Mutating a minibinder against YifE

A tyrosine stands out from a helix of the target, the UPF0438 protein YifE from Litoribrevibacter, offering a ring to pack against and a hydroxyl to hydrogen-bond with. The starting design, an 88-residue minibinder, meets it with helices 1 and 5, while helix 4 lies across a neighbouring patch of exposed backbone.

Target sequence: MDKNSFLSGRTFYDVQHFPNGFSREGVFSIRESELLSDCGHTISQLNSGSVEPQNPDQEKMLEFLQGKRDPETDLERIWSKYQTHLNKQYIAMRTMYTETGSSHQESDSSDF

Starting binder: SSEEVREKAEAIKEIYKDNGYDDELADKFVAAVLDGEPIDEKDVKKIAPKPGYAKNVLARLEIAQEKGDPEKMIAVLLSAIIAAEQEQ

A model of the two together, with the target as the first chain:
């Protein structure tokens, strides 16, 4: 999947959950952070339904966002990791969700 | 485990209540997760009022339910609440 198909001219930020940027929380590598920053706005708009897919790569991304297939590209894996992190952080802030972080959890496929 | 899934579903119910959704709505989503009850698009539109987003959330929930993956359903329900908070 070509990252150029997801460039929007807008940098993607999440100040609420990543106040120091995506690379500072130990979740993303520098390259992952750059991809998410460059492409995340377009992915977010596809996810929210604010825009229709504009090219074949975006059409494939929408299939992933609708749960029709597992992640297959770097961008899809990065978006999954982002959403999973938000879910875990939200639960941690509101409840004692520590028992779900067991090292013996069946698989990562139970995440976003 | 099935006990762990039930605990997570009850936690989702409390999260929905804290975000101002009525108990009947939360109960319907929990019933879909735990008992396989059908998911009504009208109920999804209450947590995801943009039509395109509601369709995407519904698709993710129905596919996870078909695959018998209640933890994925719970993750989708939680992601929807987070997205709603970010739009406020």
């Amino acid at each position: 999947m070509d990252k150029n198909s997801f460039l929007s001219g807008r940098t993607f930020y999440d100040v609420q959950h990543f106040p120091n940027g995506f690379s500072r929380e130990g979740v993303f590598s520098i390259r992952e952070s750059e991809l998410l920053s460059d492409c995340g706005h377009t992915i977010s708009q596809l996810n929210s339904g604010s825009v229709e897919p504009q090219n074949p790569d975006q059409e494939k991304m929408l299939e992933f966002l609708q749960g029709k297939r597992d992640p297959e590209t770097d961008l899809e894996r990065i978006w999954s990791k982002y959403q999973t992190h938000l879910n875990k952080q939200y639960i941690a802030m509101r409840t004692m969700y520590t028992e779900t972080g067991s090292s013996h959890q069946e698989s990562d496929s139970s995440d976003f | 485990s099935s006990e762990e899934v039930r605990e997570k579903a009850e936690a989702i119910k409390e999260i929905y209540k804290d975000n101002g959704y009525d108990d009947e709505l939360a109960d319907k989503f929990v019933a879909a997760v735990l008992d396989g009850e059908p998911i009504d698009e009208k109920d999804v539109k209450k947590i995801a009022p943009k039509p395109g987003y509601a369709k995407n959330v519904l698709a993710r929930l129905e596919i996870a339910q078909e695959k018998g993956d209640p933890e994925k359903m719970i993750a989708v329900l939680l992601s929807a609440i987070i997205a709603a908070e970010q739009e406020q």

All structures and binding outcomes described here come from computational prediction, not from measurement. Mutations are always in the binder, and each mutant is compared with the template, meaning the best design so far.

The first mutation is N19→S in helix 1, where the asparagine hydrogen-bonds to that tyrosine, target Y90. Predicted binding is improved, and this mutant becomes the template. The serine only grazes target Y90 and R94, and the bond from binder Q86 to target D14 disappears, so the contacts do not explain the gain.

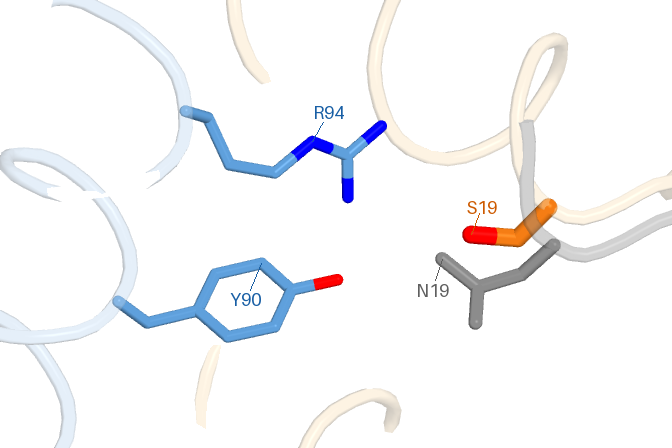
N19→S beside target Y90 and R94, with the old side chain in gray, the new one in orange and target residues in blue. These views use one predicted model apiece and draw its polar contacts as dashes; the text counts only contacts that most of the models share.

S79→D changes a helix 5 serine that hydrogen-bonds to target N87. The mutation is expected to reduce affinity and is dropped. Aspartate keeps that bond, but binder R60 loses its bond to the backbone of target L65. A larger, charged group may fit here only at a cost elsewhere.

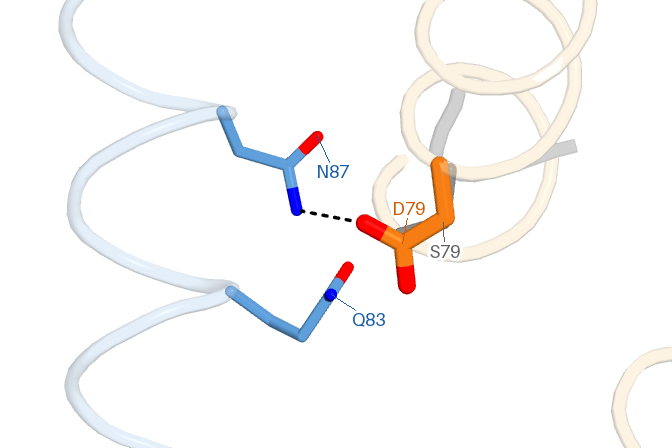
S79→D with target Q83 and N87.

E4→K, K8→M and D18→E come together in helix 1. E4 has no lasting partner, K8 brushes target F112, and D18 forms a salt bridge with target R94. Predicted binding is essentially unchanged, so the template stays. K4 pairs with target D108, M8 rests against target S109, and E18 preserves the bridge. The added contacts are with the target's tail, which may be too mobile to reward them.

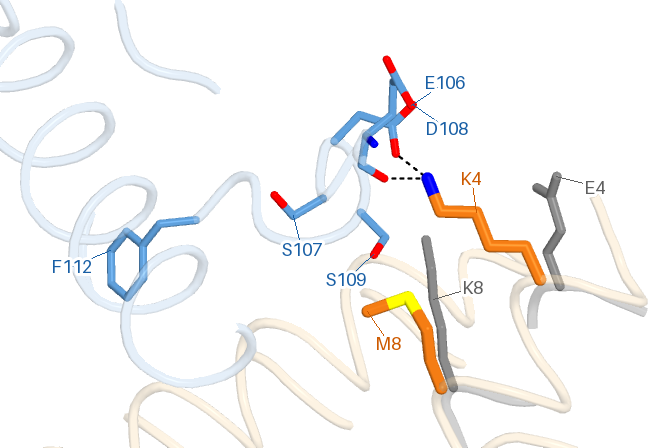
E4→K and K8→M with target E106, D108, S109 and F112.

R60→K alters a helix 4 arginine that lies along target L65, Q66 and G67 and bonds to the backbone there. Predicted binding is reduced, and arginine stays. Lysine keeps the hydrogen bonds but loses the packing against target G67, suggesting that the broad guanidinium group supplies something beyond charge.

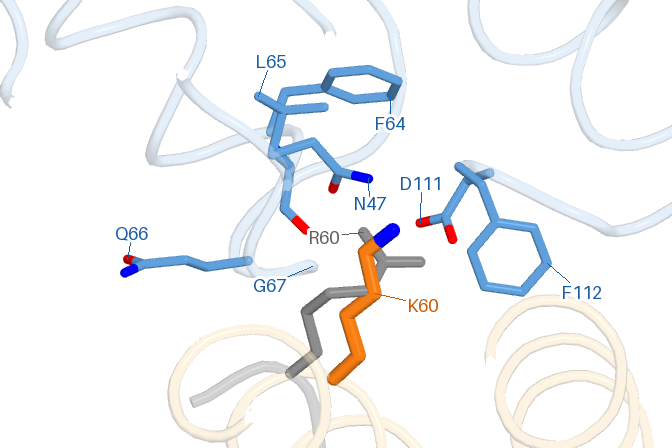
R60→K with target F64, L65, Q66, G67 and F112.

E4→K is then made alone, at a position with no stable contact in the template. Expected affinity is about the same, and the mutation is not kept. The lysine now pairs with target E106, and helix 5 gains contacts with target S109 and D111. The switch of salt-bridge partner fits the idea of a loosely held tail.

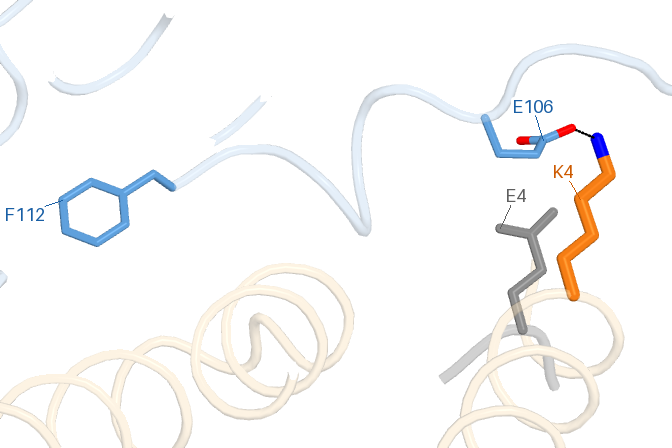
E4→K with target E106 and F112.

N56→D replaces a helix 4 asparagine that bonds to target Q66 and to the backbone of target L46 and N47. Predicted binding is greatly reduced, and the template is retained. The mutant cannot be placed reliably on the target. The likely reason is that an amide can donate hydrogen bonds to backbone carbonyls, whereas a carboxylate of nearly the same shape repels them.

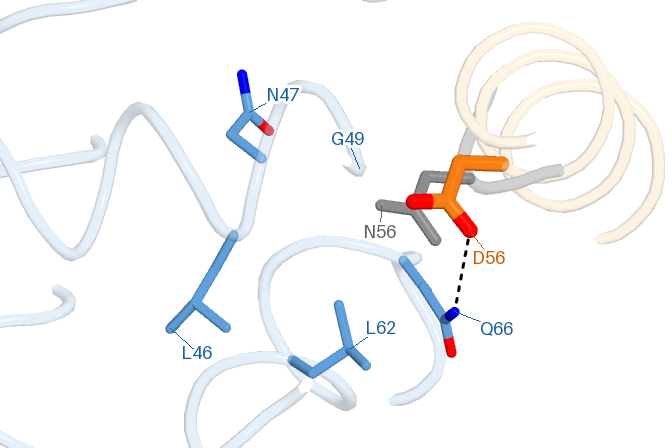
N56→D with target L46, N47 and Q66.

The next mutant combines Y53→F, R60→F and E85→D. In helix 4, Y53 sits against target N47 and S48, and R60 against target L65 to G67; in helix 5, E85 both packs against and bonds to target Y90. The set is expected to reduce affinity and is discarded. Despite gains elsewhere, F53 loses target N47, F60 loses target L65, and D85 keeps its bond without the packing. Any of these losses could be responsible.

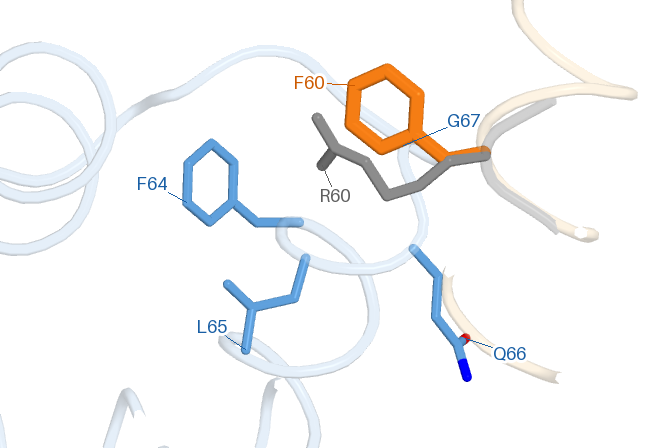
R60→F with target F64, L65, Q66 and G67.

I82→F changes a helix 5 isoleucine nestled among target L86, N87 and Y90. Predicted affinity falls sharply, so isoleucine remains. The ring touches target H17 and L86 and gives up the other partners, probably because it is too bulky for the same space.

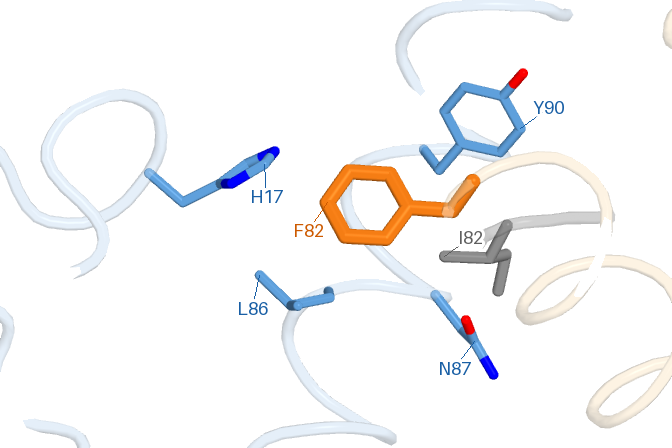
I82→F with target H17, L86, N87 and Y90.

R60→I returns to the arginine spanning target L65 to G67. This is expected to reduce affinity greatly and is not adopted. Isoleucine still touches target L65 and Q66, but the hydrogen bonds are gone. A short, branched side chain cannot replace the arginine's donors, and may also hold the backbones apart.

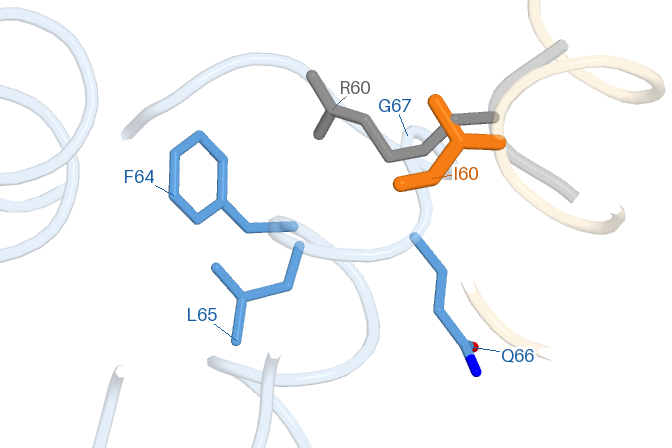
R60→I with target F64, L65, Q66 and G67.

E24→A in helix 2 and I39→V in a loop, both without regular target contacts, accompany A59→Y in helix 4, where alanine touches target Q66. Predicted binding is reduced, and none is kept. Y59 extends its packing to target K68, while the others still engage nothing. The contacts leave the loss unexplained, and its cause could lie within the binder's own fold.

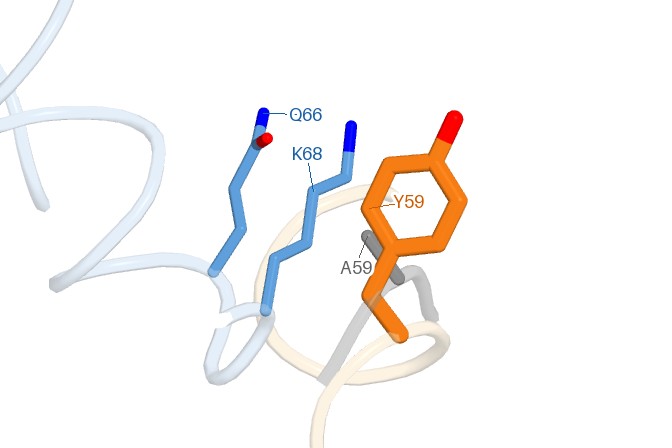
A59→Y with target Q66 and K68.

Y53→R, L78→F and S79→G span helices 4 and 5. Y53 contacts target N47 and S48, L78 lies against target N87, Y90 and I91, and S79 bonds to target N87. A large drop in affinity is predicted, leaving the template in place. No dependable binding arrangement emerges. New charge, extra bulk and a helix-weakening glycine are all plausible causes, but they cannot be separated.

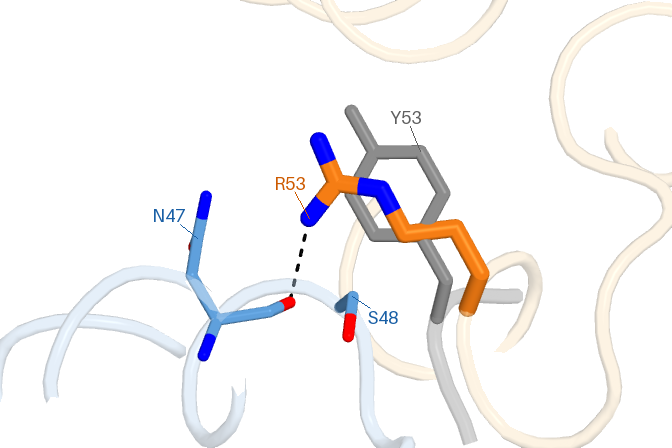
Y53→R with target N47 and S48.

K67→S shortens a helix 4 lysine that only skims target G67. Predicted binding is strongly reduced, so lysine stays. Serine makes no persistent contact and the binder shifts, with helix 1 gaining contacts at target I91 and R94 while binder R60 loses its backbone bond to target Q66. The lysine may help set the binder's orientation, though its slight contact does not show how.

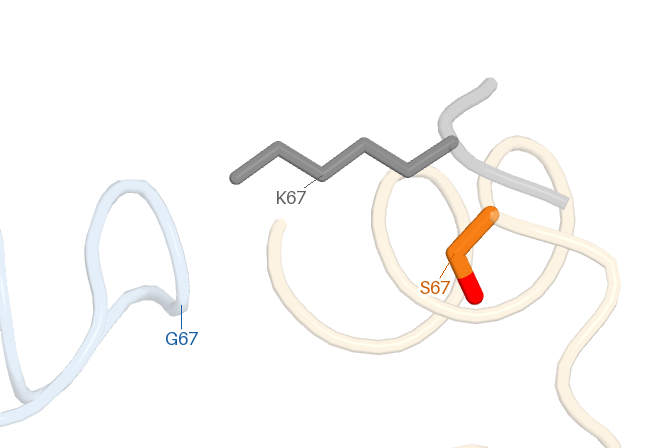
K67→S with target G67.

I82→M revisits the isoleucine among target L86, N87 and Y90. It is expected to reduce affinity and is set aside. Methionine keeps the same neighbours, while target R94 trades its salt bridge with binder D18 for a bond to the backbone of binder I15. Taken with the phenylalanine result, this suggests that the site prefers isoleucine's compact shape.

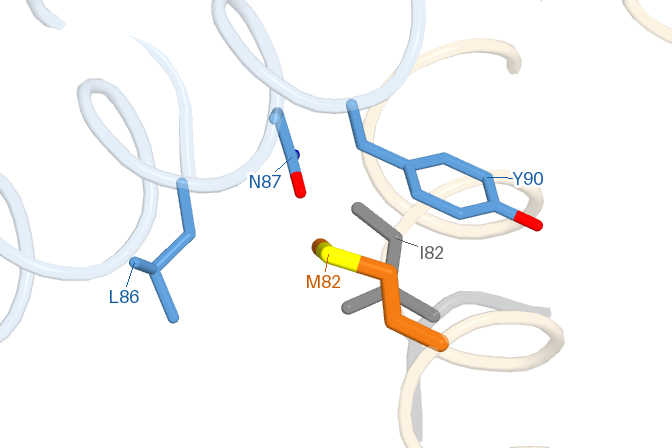
I82→M with target L86, N87 and Y90.

E4→K and K8→M now appear with I63→N. E4 lacks a regular partner, K8 grazes target F112, and I63 in helix 4 rests on target G67 and K68. The combination is expected to enhance affinity and becomes the template. K4 and M8 only brush the tail, while N63 bonds to the backbone of target Q66 and stays against target G67. Binder K72 also gains a bond to target D111, and binder S79 to target Q83. An amide plausibly suits exposed backbone, and the helix 1 mutations brought no gain in earlier mutants, but I63→N is never tested alone, so the credit belongs to the set.

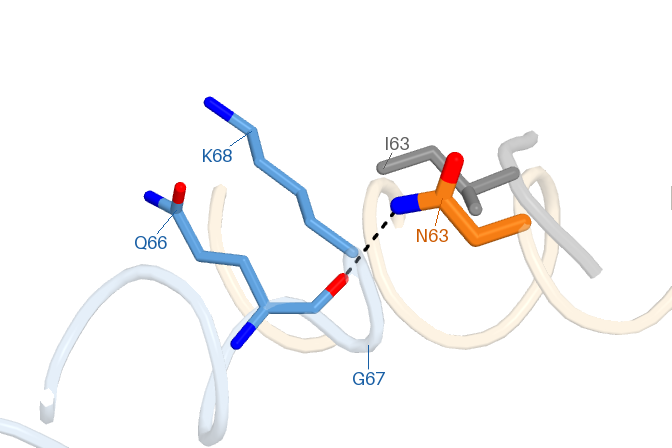
I63→N with target Q66, G67 and K68.

S79→T adds a methyl group to a serine that now bonds to target Q83 and N87 and touches target F112. Predicted binding is about the same, and serine is retained. Threonine loses target Q83 but holds the other partners, so a small hydroxyl side chain seems sufficient.

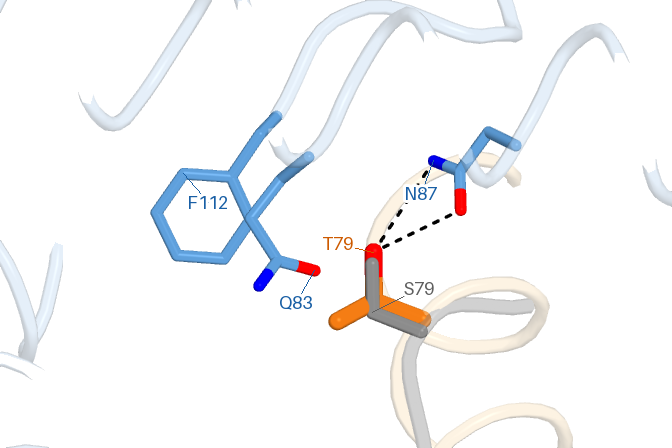
S79→T with target Q83, N87 and F112.

I15→E, R60→V and A75→Q are made together. I15 in helix 1 leans on target Y90 and R94, R60 bonds to the backbone of target F64, L65 and Q66, and A75 in helix 5 contacts target N87 and S110. Predicted binding is much reduced, and the template stands. E15 adds polar interactions with its existing neighbours and Q75 bonds to target T84, but V60 retains only target Q66, and binder K72 loses its bonds to the tail. The result echoes R60→I, although valine cannot be blamed alone.

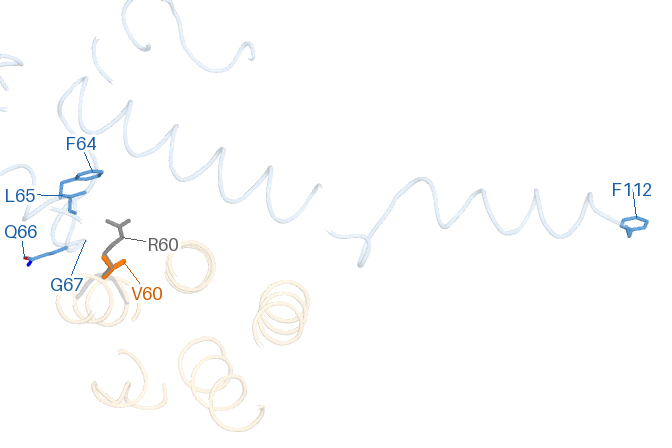
R60→V with target F64, L65, Q66, G67 and F112.

L78→N, I81→L and Q86→M all fall in helix 5. L78 touches target N87, Y90 and I91, I81 meets target Y90, and Q86 sits loosely near target H17. Little change in affinity is expected, and the set is not carried forward. N78 gives up target I91 but bonds to target N87, L81 stays on the tyrosine, and M86 settles against target H17. These gains may offset the loss of binder D18's salt bridge and binder K72's bonds to the tail.

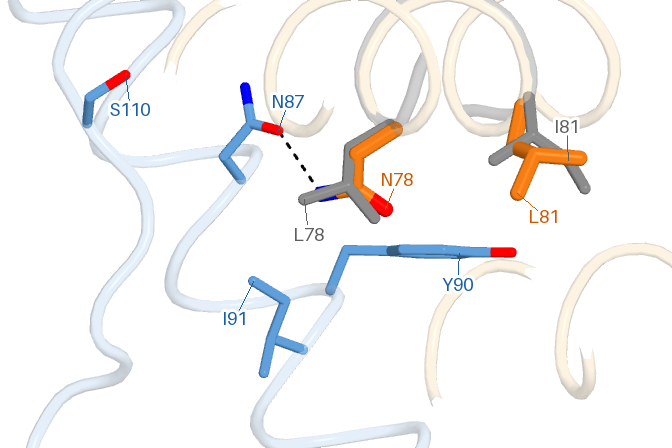
L78→N and I81→L with target N87, Y90 and I91.

In K4→Y, K50→S and S79→N, the original K4 brushes target D108, loop residue K50 has no fixed partner, and S79 bonds to target Q83 and N87. Predicted binding is reduced, so the template is kept. Y4 finds no partner, and S50 bonds to the backbone of target S48. N79 bonds to target N87 only through its own backbone, and binder K72 lets go of target D111. Losing the hydroxyl at position 79 may matter, but this mutant does not isolate it.

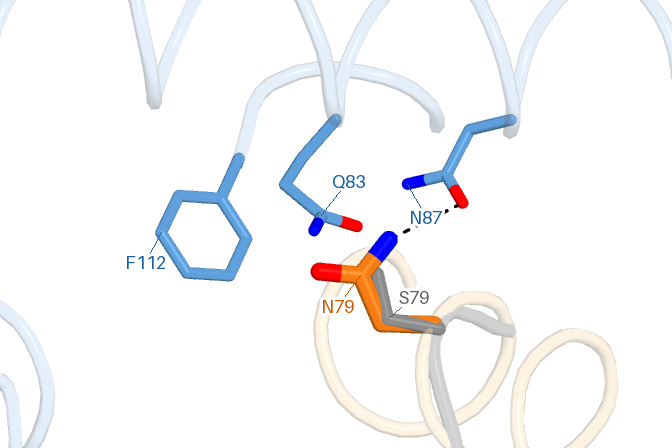
S79→N with target Q83, N87 and F112.

K4→L, E71→L and A75→H change the lysine near target D108, an unengaged helix 5 glutamate, and the alanine against target N87 and S110. Together they are expected to reduce affinity and are not kept. Neither leucine engages the target. H75 reaches target Q83 and N87, but tail contacts are lost at binder positions 60, 72 and 75. Both mutants with a larger residue at 75 loosen the tail, hinting at crowding, though each carries other mutations.

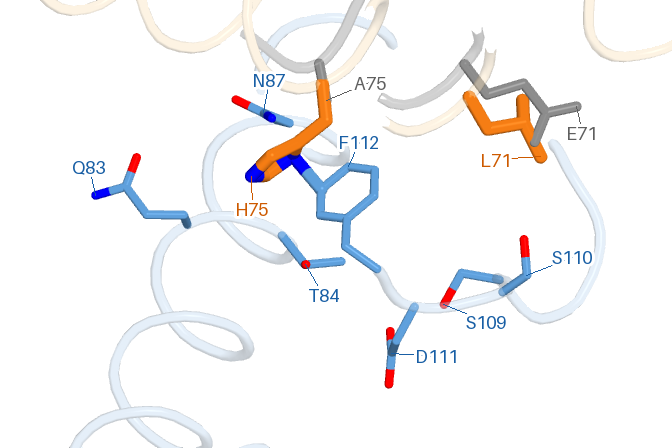
A75→H and E71→L with target Q83, N87, S110, D111 and F112.

The best design overall carries N19→S, E4→K, K8→M and I63→N. Its predicted binding is greatly improved over the start, and its interface is modelled with confidence.

Final binder: SSEKVREMAEAIKEIYKDSGYDDELADKFVAAVLDGEPIDEKDVKKIAPKPGYAKNVLARLENAQEKGDPEKMIAVLLSAIIAAEQEQ

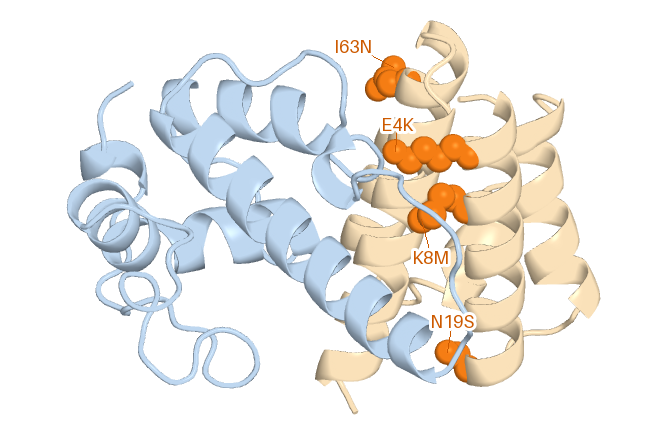
The whole final complex, with the target in pale blue, the binder in pale orange and side chains that differ from the start as orange spheres.

The predictions favor a binder that offers hydrogen-bond donors to the exposed backbone at target L46, N47 and F64 to Q66. On binder helix 4 that means asparagine at 56 and arginine at 60, with less direct support for asparagine at 63. Binder Y53 rests on target S48, and binder K67 is worth keeping despite its slight contact.

Around target N87 and Y90, the favored binder packs with I15, L78, I81 and especially I82, flanked by D18 pairing with target R94 and E85 bonding to target Y90. Binder positions 78 and 81 appear to allow some variation. Position 79 suits serine or threonine, and 75 is probably best left small, beside K72's hold on the target's tail. The changes to avoid are carboxylates at 56 or 79, replacements for R60, particularly short branched ones, and aromatic or long flexible side chains at 82. Extra salt bridges from position 4 to the acidic tail bring no predicted benefit on their own.